The target is the ASCH domain-containing protein from Eubacterium.

Target sequence: MKAISIHQPWANYVVLGLKQYETRSWHTKIRGRVAIHAAKIKNLEYEEGMALGAIIGTVEITDCFPVELLRNSLSKDEIKRGDFSDGRYAWELKHPVYFEKPILLRGYQGFWNLDDNLLKQIEKQSGAC
Starting binder, a 63-residue minibinder: MSRILELYDEISEFIKTAPFSGRQKDAFLSHLPSLAFGDDDPVDETVRQLKSLYKKLKEAAAQ

A model of the two together, with the target as the first chain:
């Protein structure tokens, strides 16, 4: 399982199912379940109590589209919660899992690998209950 | 390879002939090669991703 870092509050929106597309300047052929890491840096949209510097859940990447393909079908909330500027790519997200206990660790750029100990902790919260 | 190439050609022709804007056509035709030829994925996985794109393109063209 790979992980990807997202800034709060958008990391919460993903794992709570409020955000169905994560947008980036680059496309991906990666599909399947990924861990969502909440980046450590606070921004102006951050609200107290949101987890930082931690894996906070998982989500399934089901597809990747140029944002121009989605322009006329996006809800107002989705547009507000992401950067859908031309030339970017939208990663379709489904089946979010929210973790009761954030797993603290530093993040990295792009997709990055989790060690076996972290994978065991994720499995305990992802539906092995 | 011919399964990927046949599907690639079909999708490419659909993009060129569908009622998309010039910006949309440029974006879709730029993305298509990276999906078809960008990786060492199994052929079946690449075909699945191309078919998923094609379905979404048909839905968007019908709007």
């Amino acid at each position: 399982m790979k992980a990807i870092s997202i800034h709060q509050p958008w990391a919460n929106y993903v794992v709570l199912g409020l955000k169905q597309y994560e947008t980036r300047s680059w496309h991906t052929k990666i599909r399947g379940r990924v861990a969502i890491h909440a980046a450590k840096i606070k921004n102006l949209e951050y609200e107290e109590g949101m987890a930082l510097g931690a894996i906070i859940g998982t989500v399934e990447i089901t597809d990747c589209f140029p944002v121009e393909l989605l322009r006329n079908s996006l809800s107002k909330d989705e547009i507000k919660r992401g950067d859908f500027s031309d030339g970017r790519y939208a990663w379709e997200l489904k089946h979010p899992v929210y973790f009761e206990k954030p797993i603290l660790l530093r993040g990295y750029q792009g997709f990055w690998n989790l060690d076996d100990n972290l994978l065991k902790q994720i499995e305990k919260q992802s539906g092995a209950c | 390879m011919s399964r990927i190439l046949e599907l690639y050609d079909e999708i490419s022709e659909f993009i060129k002939t569908a009622p998309f804007s010039g910006r949309q056509k440029d974006a879709f035709l730029s993305h298509l090669p990276s999906l078809a030829f960008g990786d060492d994925d199994p052929v079946d996985e690449t075909v699945r991703q191309l078919k998923s794109l094609y379905k979404k393109l048909k839905e968007a063209a019908a709007q």

Structures and effects alike are computed from models of the interface; nothing here has been measured in an experiment.

The first variant combines p.Arg23Lys and p.Pro33Lys, both on the binder's second helix. Arg23 packs on the target's Asp86 and forms a salt bridge with it, while Pro33 has no steady contact with the target. The pair comes out far behind the starting design in the prediction, so the starting design remains the working design. The model finds no placement it can trust, and so no new contacts can be read. Lysine keeps the positive charge at 23, so a loss of charge doesn't explain the result, and the pair can't show which change does the harm.

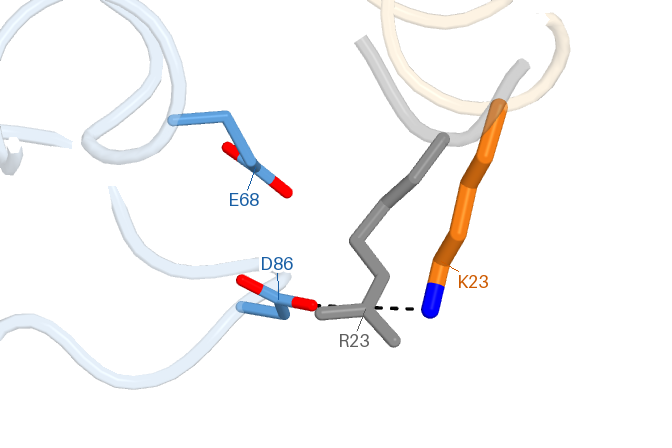
Close-up of p.Arg23Lys with the target's Glu68 and Asp86, the old side chain in gray, the new one in orange and the target's residues in blue. In every panel, a dashed line is a polar contact in that particular model; the description keeps to bonds found in a majority of the models.

Next come p.Ser34Tyr and p.Ser52His. Ser34, on the second helix, packs on the target's His27; Ser52, on the third, hydrogen-bonds to the target's Asp63. In the prediction this variant comes out behind, and neither change is kept. It does gain contacts: Tyr34 reaches the target's Lys29 as well as His27, and His52 keeps the bond to Asp63 while adding packing on Phe65. Elsewhere, though, the binder's His31 loses its packing on the target's Tyr89, and Gln49 gives up its bond to the backbone of Lys29 and its packing on Arg31. The larger side chains may be disturbing neighbors that were already well placed.

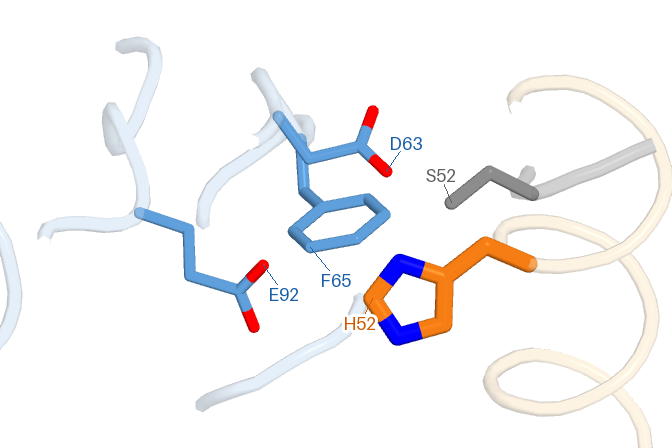
Close-up of p.Ser52His with the target's Asp63, Phe65 and Glu92.

The following variant carries p.Gln49Glu and p.Ser52Tyr, both on the third helix. The side chain of Gln49 hydrogen-bonds to the backbone of the target's Lys29 and packs on Arg31, and Ser52 bonds to Asp63. The prediction puts it far behind the working design, which is unchanged. No reliable pose emerges. Tyrosine is much bulkier than serine, which may be too much at 52, but the effect of Glu49 can't be separated from it.

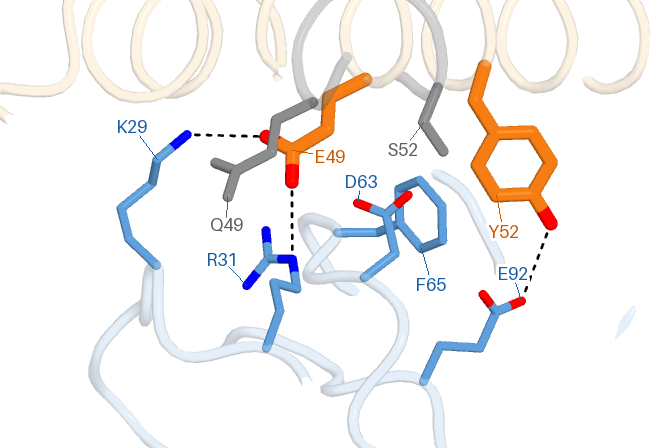
Close-up of p.Ser52Tyr and p.Gln49Glu with the target's Lys29, Arg31, Asp63, Phe65 and Glu92.

Two arginines are introduced near the end of the third helix by p.Leu57Arg and p.Ala60Arg. Leu57 packs on the target's Leu69, and Ala60 only grazes the same residue. Far behind is where this variant comes out in the prediction, and the working design stands. The model can't settle the complex. A likely reason is that charged side chains are poor partners for a greasy leucine.

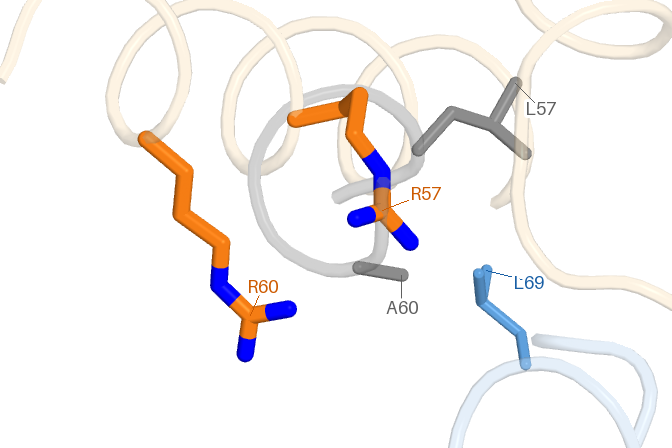
Close-up of p.Leu57Arg and p.Ala60Arg, laid onto the earlier design's pose, with the target's Leu69.

On the second helix, p.Phe28Tyr is paired with p.His31Ile. Phe28 packs on the target's Pro66, Glu68 and Leu69; His31 packs on His27, Pro66 and Tyr89. The variant comes out far behind in the prediction and is dropped. With no dependable pose, the new contacts are unknown. Tyrosine brings a polar hydroxyl to a mostly greasy contact, and isoleucine removes an aromatic ring; either could contribute.

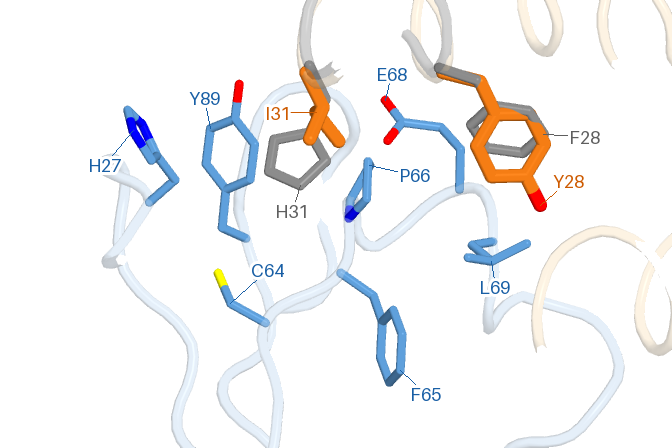
Close-up of p.His31Ile and p.Phe28Tyr, laid onto the earlier design's pose, with the target's His27, Cys64, Phe65, Pro66, Glu68, Leu69 and Tyr89.

Position 23 changes again in p.Arg23Met, this time together with p.Lys56Asn. Arg23 has its salt bridge with the target's Asp86, and Lys56, on the third helix, packs on Phe65 and Leu69. The prediction has this variant far behind, and the working design is kept. The interface isn't modelled with any confidence. Both changes remove a positive charge, and at 23 that charge is paired with an acid, so its loss is a plausible cause.

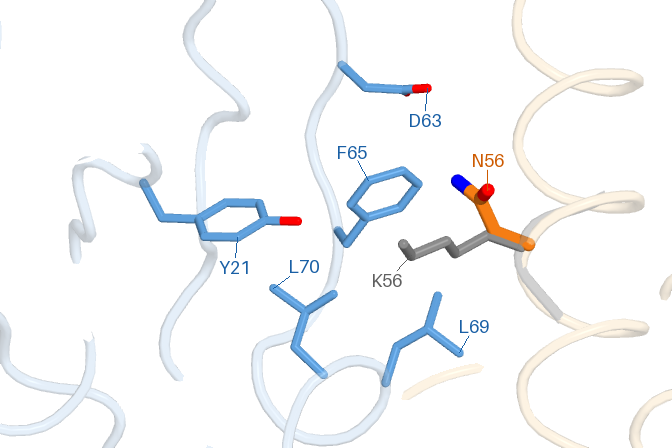
Close-up of p.Lys56Asn, laid onto the earlier design's pose, with the target's Tyr21, Asp63, Phe65, Leu69 and Leu70.

Now p.Phe28Tyr returns with a different partner, p.Thr46Val. Phe28 still packs on the target's Pro66, Glu68 and Leu69, and Thr46, on the third helix, hydrogen-bonds to Lys29. Again the variant comes out far behind in the prediction, and nothing is carried forward. No trustworthy pose is available. Valine can't make threonine's side-chain hydrogen bond, which may add to whatever the tyrosine costs.

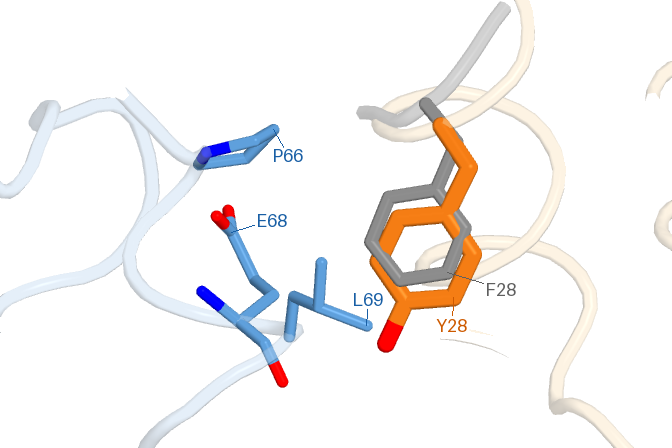
Close-up of p.Phe28Tyr with the target's Pro66, Glu68 and Leu69.

Another second-helix pair is p.Ala27Glu with p.Leu35Asn. Ala27 packs on the target's Glu68. Leu35 packs on Lys29, and its backbone also hydrogen-bonds to that residue. This one comes out far behind in the prediction, leaving the working design in place. The model gives no firm answer on how the new residues sit. Glu27 would put a second negative charge beside Glu68, so repulsion is a reasonable suspicion.

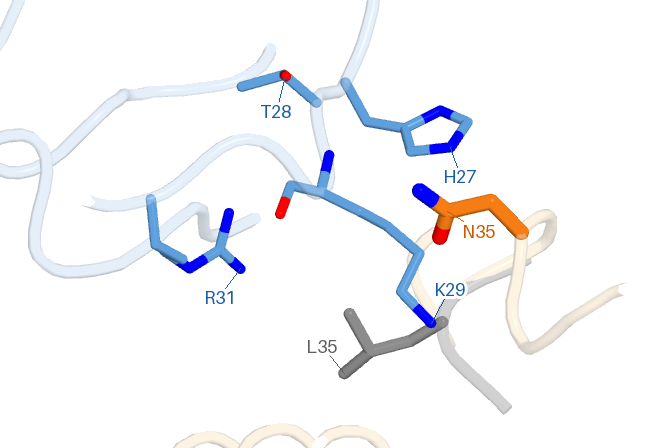
Close-up of p.Leu35Asn, laid onto the earlier design's pose, with the target's His27, Thr28, Lys29 and Arg31.

The next variant has p.Phe28Leu and p.Arg48Lys. Phe28 packs on Pro66, Glu68 and Leu69 of the target, whereas Arg48, on the third helix, lies close to the target's Arg31, a residue of like charge. Both changes are discarded, as the variant comes out far behind in the prediction. The pose is too uncertain to read. Lysine keeps the charge at 48, so the loss of the aromatic ring at 28 is the likelier cause, though the pair doesn't prove it.

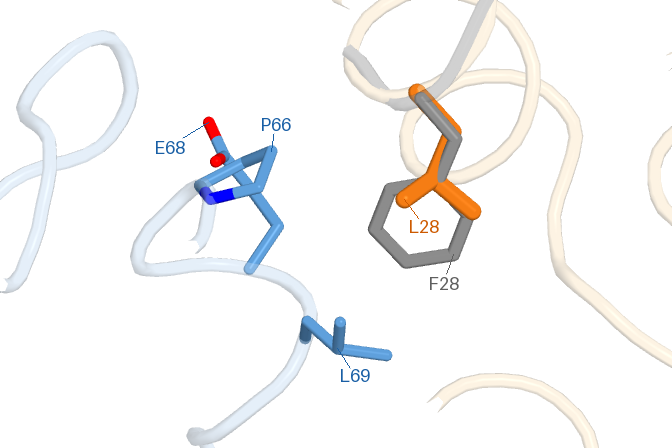
Close-up of p.Phe28Leu, laid onto the earlier design's pose, with the target's Pro66, Glu68 and Leu69.

A subtle change, p.Leu35Ile, is joined to p.Ser52Glu. Leu35 packs on the target's Lys29 and bonds to it through its backbone; Ser52 hydrogen-bonds to Asp63. By a wide margin, the variant comes out behind in the prediction, and the working design is untouched. No contacts can be assigned with confidence. Glutamate at 52 would set a negative charge near the acidic Asp63, which probably hurts.

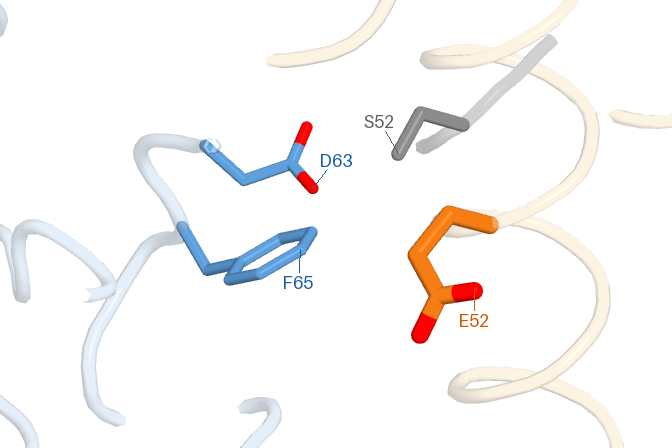
Close-up of p.Ser52Glu with the target's Asp63 and Phe65.

With p.His31Leu and p.Gln49Asn, both main helices change at once. His31 packs on the target's His27, Pro66 and Tyr89, and Gln49 bonds to the backbone of Lys29 and packs on Arg31. In the prediction the variant comes out far behind, so neither change is retained. Its pose can't be relied on. Leucine lacks an aromatic ring, and asparagine is shorter than glutamine and may not reach as far; the two effects are not separated.

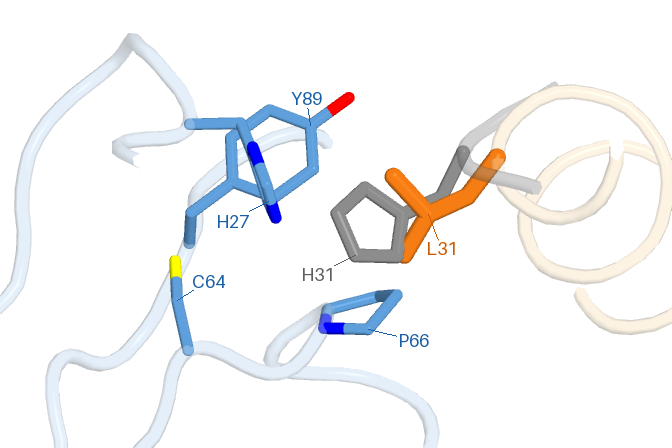
Close-up of p.His31Leu with the target's His27, Cys64, Pro66 and Tyr89.

On the third helix, p.Arg48Ile accompanies p.Ser52Tyr. Arg48 sits near the like-charged Arg31 of the target, and Ser52 hydrogen-bonds to Asp63. The variant comes out far behind in the prediction; the working design goes on as before. Once more the model commits to no pose. Removing the like charge at 48 doesn't rescue the pair, and tyrosine's bulk at 52 may be the problem.

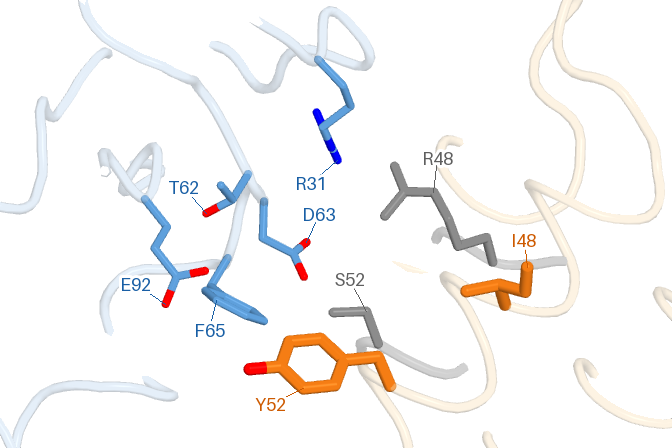
Close-up of p.Ser52Tyr and p.Arg48Ile with the target's Arg31, Thr62, Asp63, Phe65 and Glu92.

Then p.Ser34Lys and p.Leu57Trp are made together. Ser34 packs on the target's His27, and Leu57 on Leu69. The prediction places the variant far behind, and it is set aside. How the new side chains meet the target is left unresolved. Lysine brings charge and length where a small neutral residue sat, and tryptophan is much larger than leucine; either may fit badly.

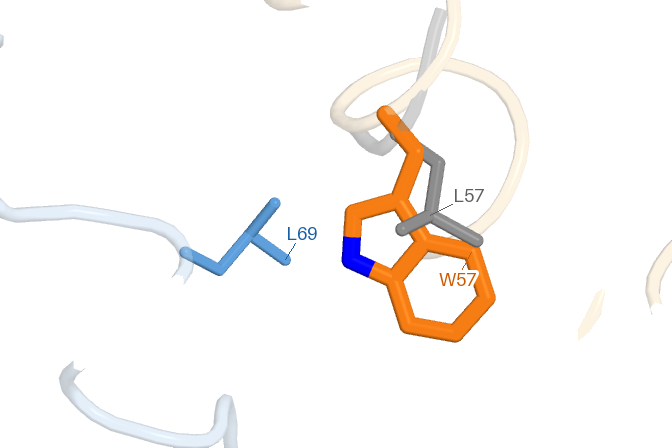
Close-up of p.Leu57Trp, laid onto the earlier design's pose, with the target's Leu69.

The changes p.Arg48Leu and p.Gln63Met come next. Arg48 is close to the target's Arg31, and Gln63, the binder's last residue, only brushes Asn72 and Ser73. This variant comes out behind in the prediction, and the working design is kept. Met63 now packs on Asn72, but Leu48 has no steady contact with the target. Losing a like charge near Arg31 might have been expected to help, and the contacts don't explain why it doesn't.

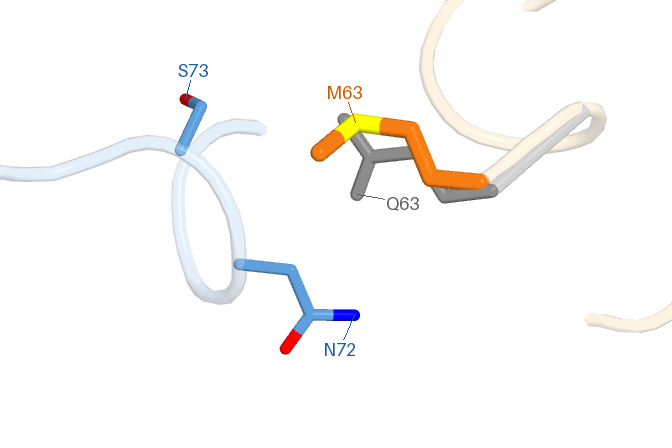
Close-up of p.Gln63Met with the target's Asn72 and Ser73.

Here p.Arg23Lys is combined with p.Leu57Tyr. In the working design Arg23 packs on the target's Asp86 and forms a salt bridge with it, and Leu57 packs on Leu69. The variant comes out far ahead in the prediction, and both changes enter the working design. Lys23 keeps the salt bridge, and Tyr57 still packs on Leu69. Nearby, the binder's Gln24 now packs on Glu68, Ala27 on Pro66, and Lys56 gains a salt bridge with Glu92. That extra charge pairing may account for part of the gain, but the credit can't be divided between the two changes.

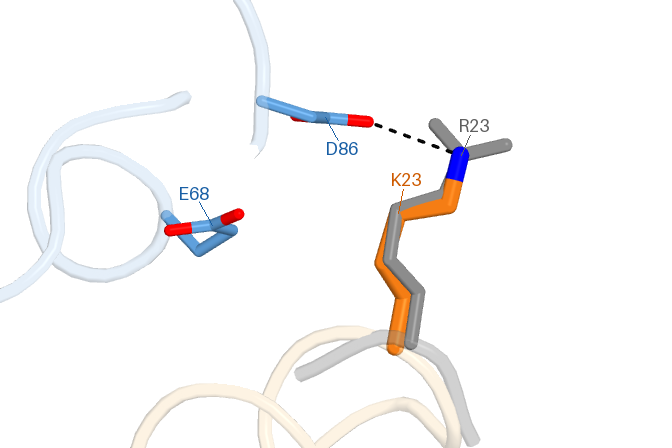
Close-up of p.Arg23Lys with the target's Glu68 and Asp86.

Built on Lys23 and Tyr57, the next variant adds p.Gln49Phe and p.Ser52Arg. Gln49 bonds to the backbone of the target's Lys29 and packs on Lys29 and Arg31; Ser52 bonds to Asp63. It comes out far behind the new working design in the prediction, and neither change is kept. The model loses its confident pose. Phenylalanine can't replace glutamine's side-chain hydrogen bond, a likely cost, while Arg52 has an opposite charge in Asp63 and yet brings no visible rescue.

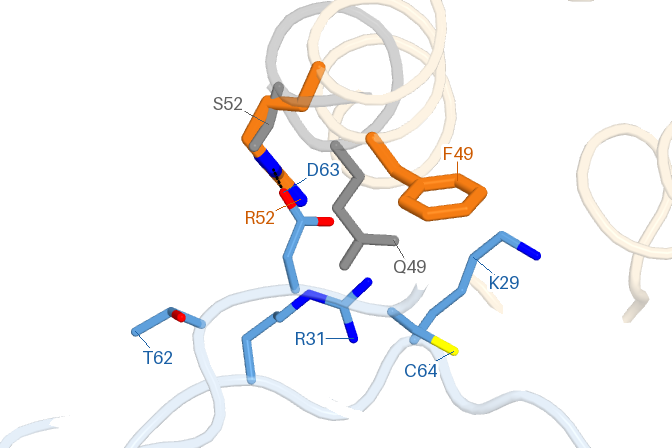
Close-up of p.Gln49Phe and p.Ser52Arg with the target's Lys29, Arg31, Thr62, Asp63 and Cys64.

Position 31 is revisited with p.His31Phe, alongside p.Leu53Val on the third helix. His31 packs on the target's His27, Pro66 and Tyr89, and Leu53 lightly touches Asp63, Cys64 and Phe65. In the prediction the variant comes out ahead, and both changes join Lys23 and Tyr57 in the working design. Phe31 holds the old contacts and adds Cys64 and Phe65. Val53 touches only Asp63 and Cys64, still lightly, and Leu35 no longer packs on Lys29. A greasy aromatic ring probably suits this patch, though the contribution of Val53 isn't isolated.

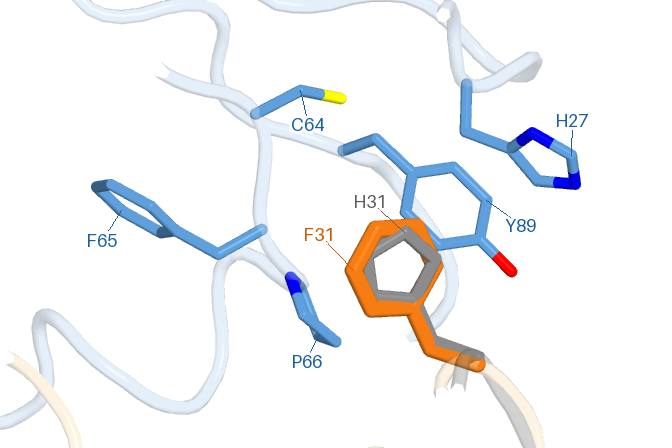
Close-up of p.His31Phe with the target's His27, Cys64, Phe65, Pro66 and Tyr89.

Both p.Ser52Arg and p.Lys56Ile fall on the third helix. Ser52 bonds to the target's Asp63. Lys56 now packs on Asp63, Phe65 and Leu69 and forms salt bridges with Asp63 and Glu92. Together they come out far behind in the prediction, and the working design doesn't change. The pose is not dependable. Isoleucine carries no charge, so it can't form the salt bridges that lysine makes, which is a likely part of the loss.

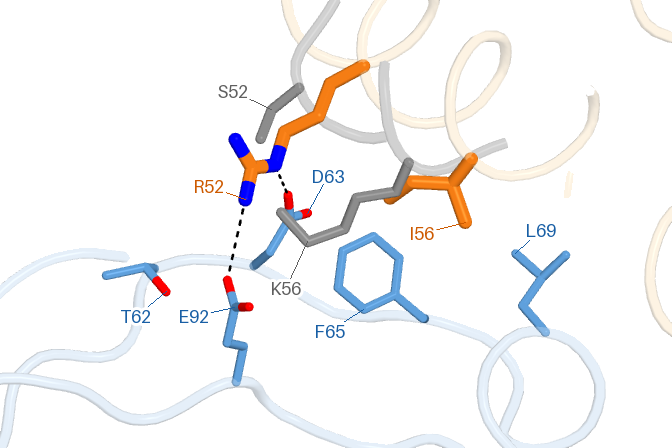
Close-up of p.Lys56Ile and p.Ser52Arg with the target's Thr62, Asp63, Phe65, Leu69 and Glu92.

The last variant joins p.Ser34Asp to p.Ser52Arg. Ser34 packs on the target's His27, and Ser52 bonds to Asp63. It comes out far behind in the prediction, and both serines stay. No credible placement is found. The contacts don't say which change matters more, and opposite charge near Asp63 is again not enough to give a good result.

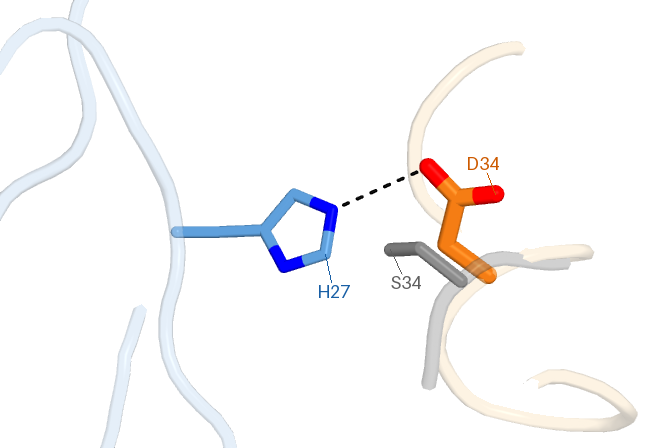
Close-up of p.Ser34Asp with the target's His27.

The best design overall is therefore the one with p.Arg23Lys, p.His31Phe, p.Leu53Val and p.Leu57Tyr, which comes out far ahead of the starting design in the prediction.

Final binder: MSRILELYDEISEFIKTAPFSGKQKDAFLSFLPSLAFGDDDPVDETVRQLKSVYKKYKEAAAQ

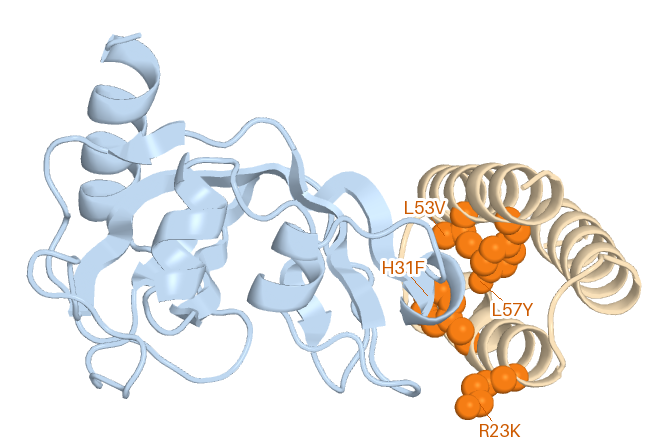
The whole final complex, with the target in pale blue, the binder in pale orange and the side chains that differ from the start as orange spheres.

What this target wants, as far as the predictions go, is a greasy aromatic center framed by well-placed charges. On the binder's second helix, Phe28 and Phe31 cover the target's Pro66 and its neighbors. The predictions favor keeping phenylalanine at 28, where tyrosine and leucine both fall behind, and an aromatic residue at 31, where isoleucine and leucine do. All of these were tested in pairs, so the lesson is likely rather than proven.

Around that center, position 23 calls for a positive charge facing Asp86. Lysine serves there in the final design, although it also appears in a pair that fails. Position 56 favors lysine, which can pair with Asp63 and Glu92. Position 57 accepts leucine or tyrosine against Leu69, while variants with arginine or tryptophan there fare badly.

The edge near Lys29 favors polar side chains that can hydrogen-bond, Thr46 and Gln49, with Asp41 supplying a salt bridge. Small serines look best at 34 and 52: every larger or charged replacement tried there belongs to a variant that falls behind, even when it gains contacts or offers Asp63 an opposite charge. Arg48 is best left alone despite its like-charged neighbor Arg31, for reasons the contacts don't reveal. The things to avoid are acids beside Glu68 or Asp63, charge against Leu69, and bulk where a small residue already fits.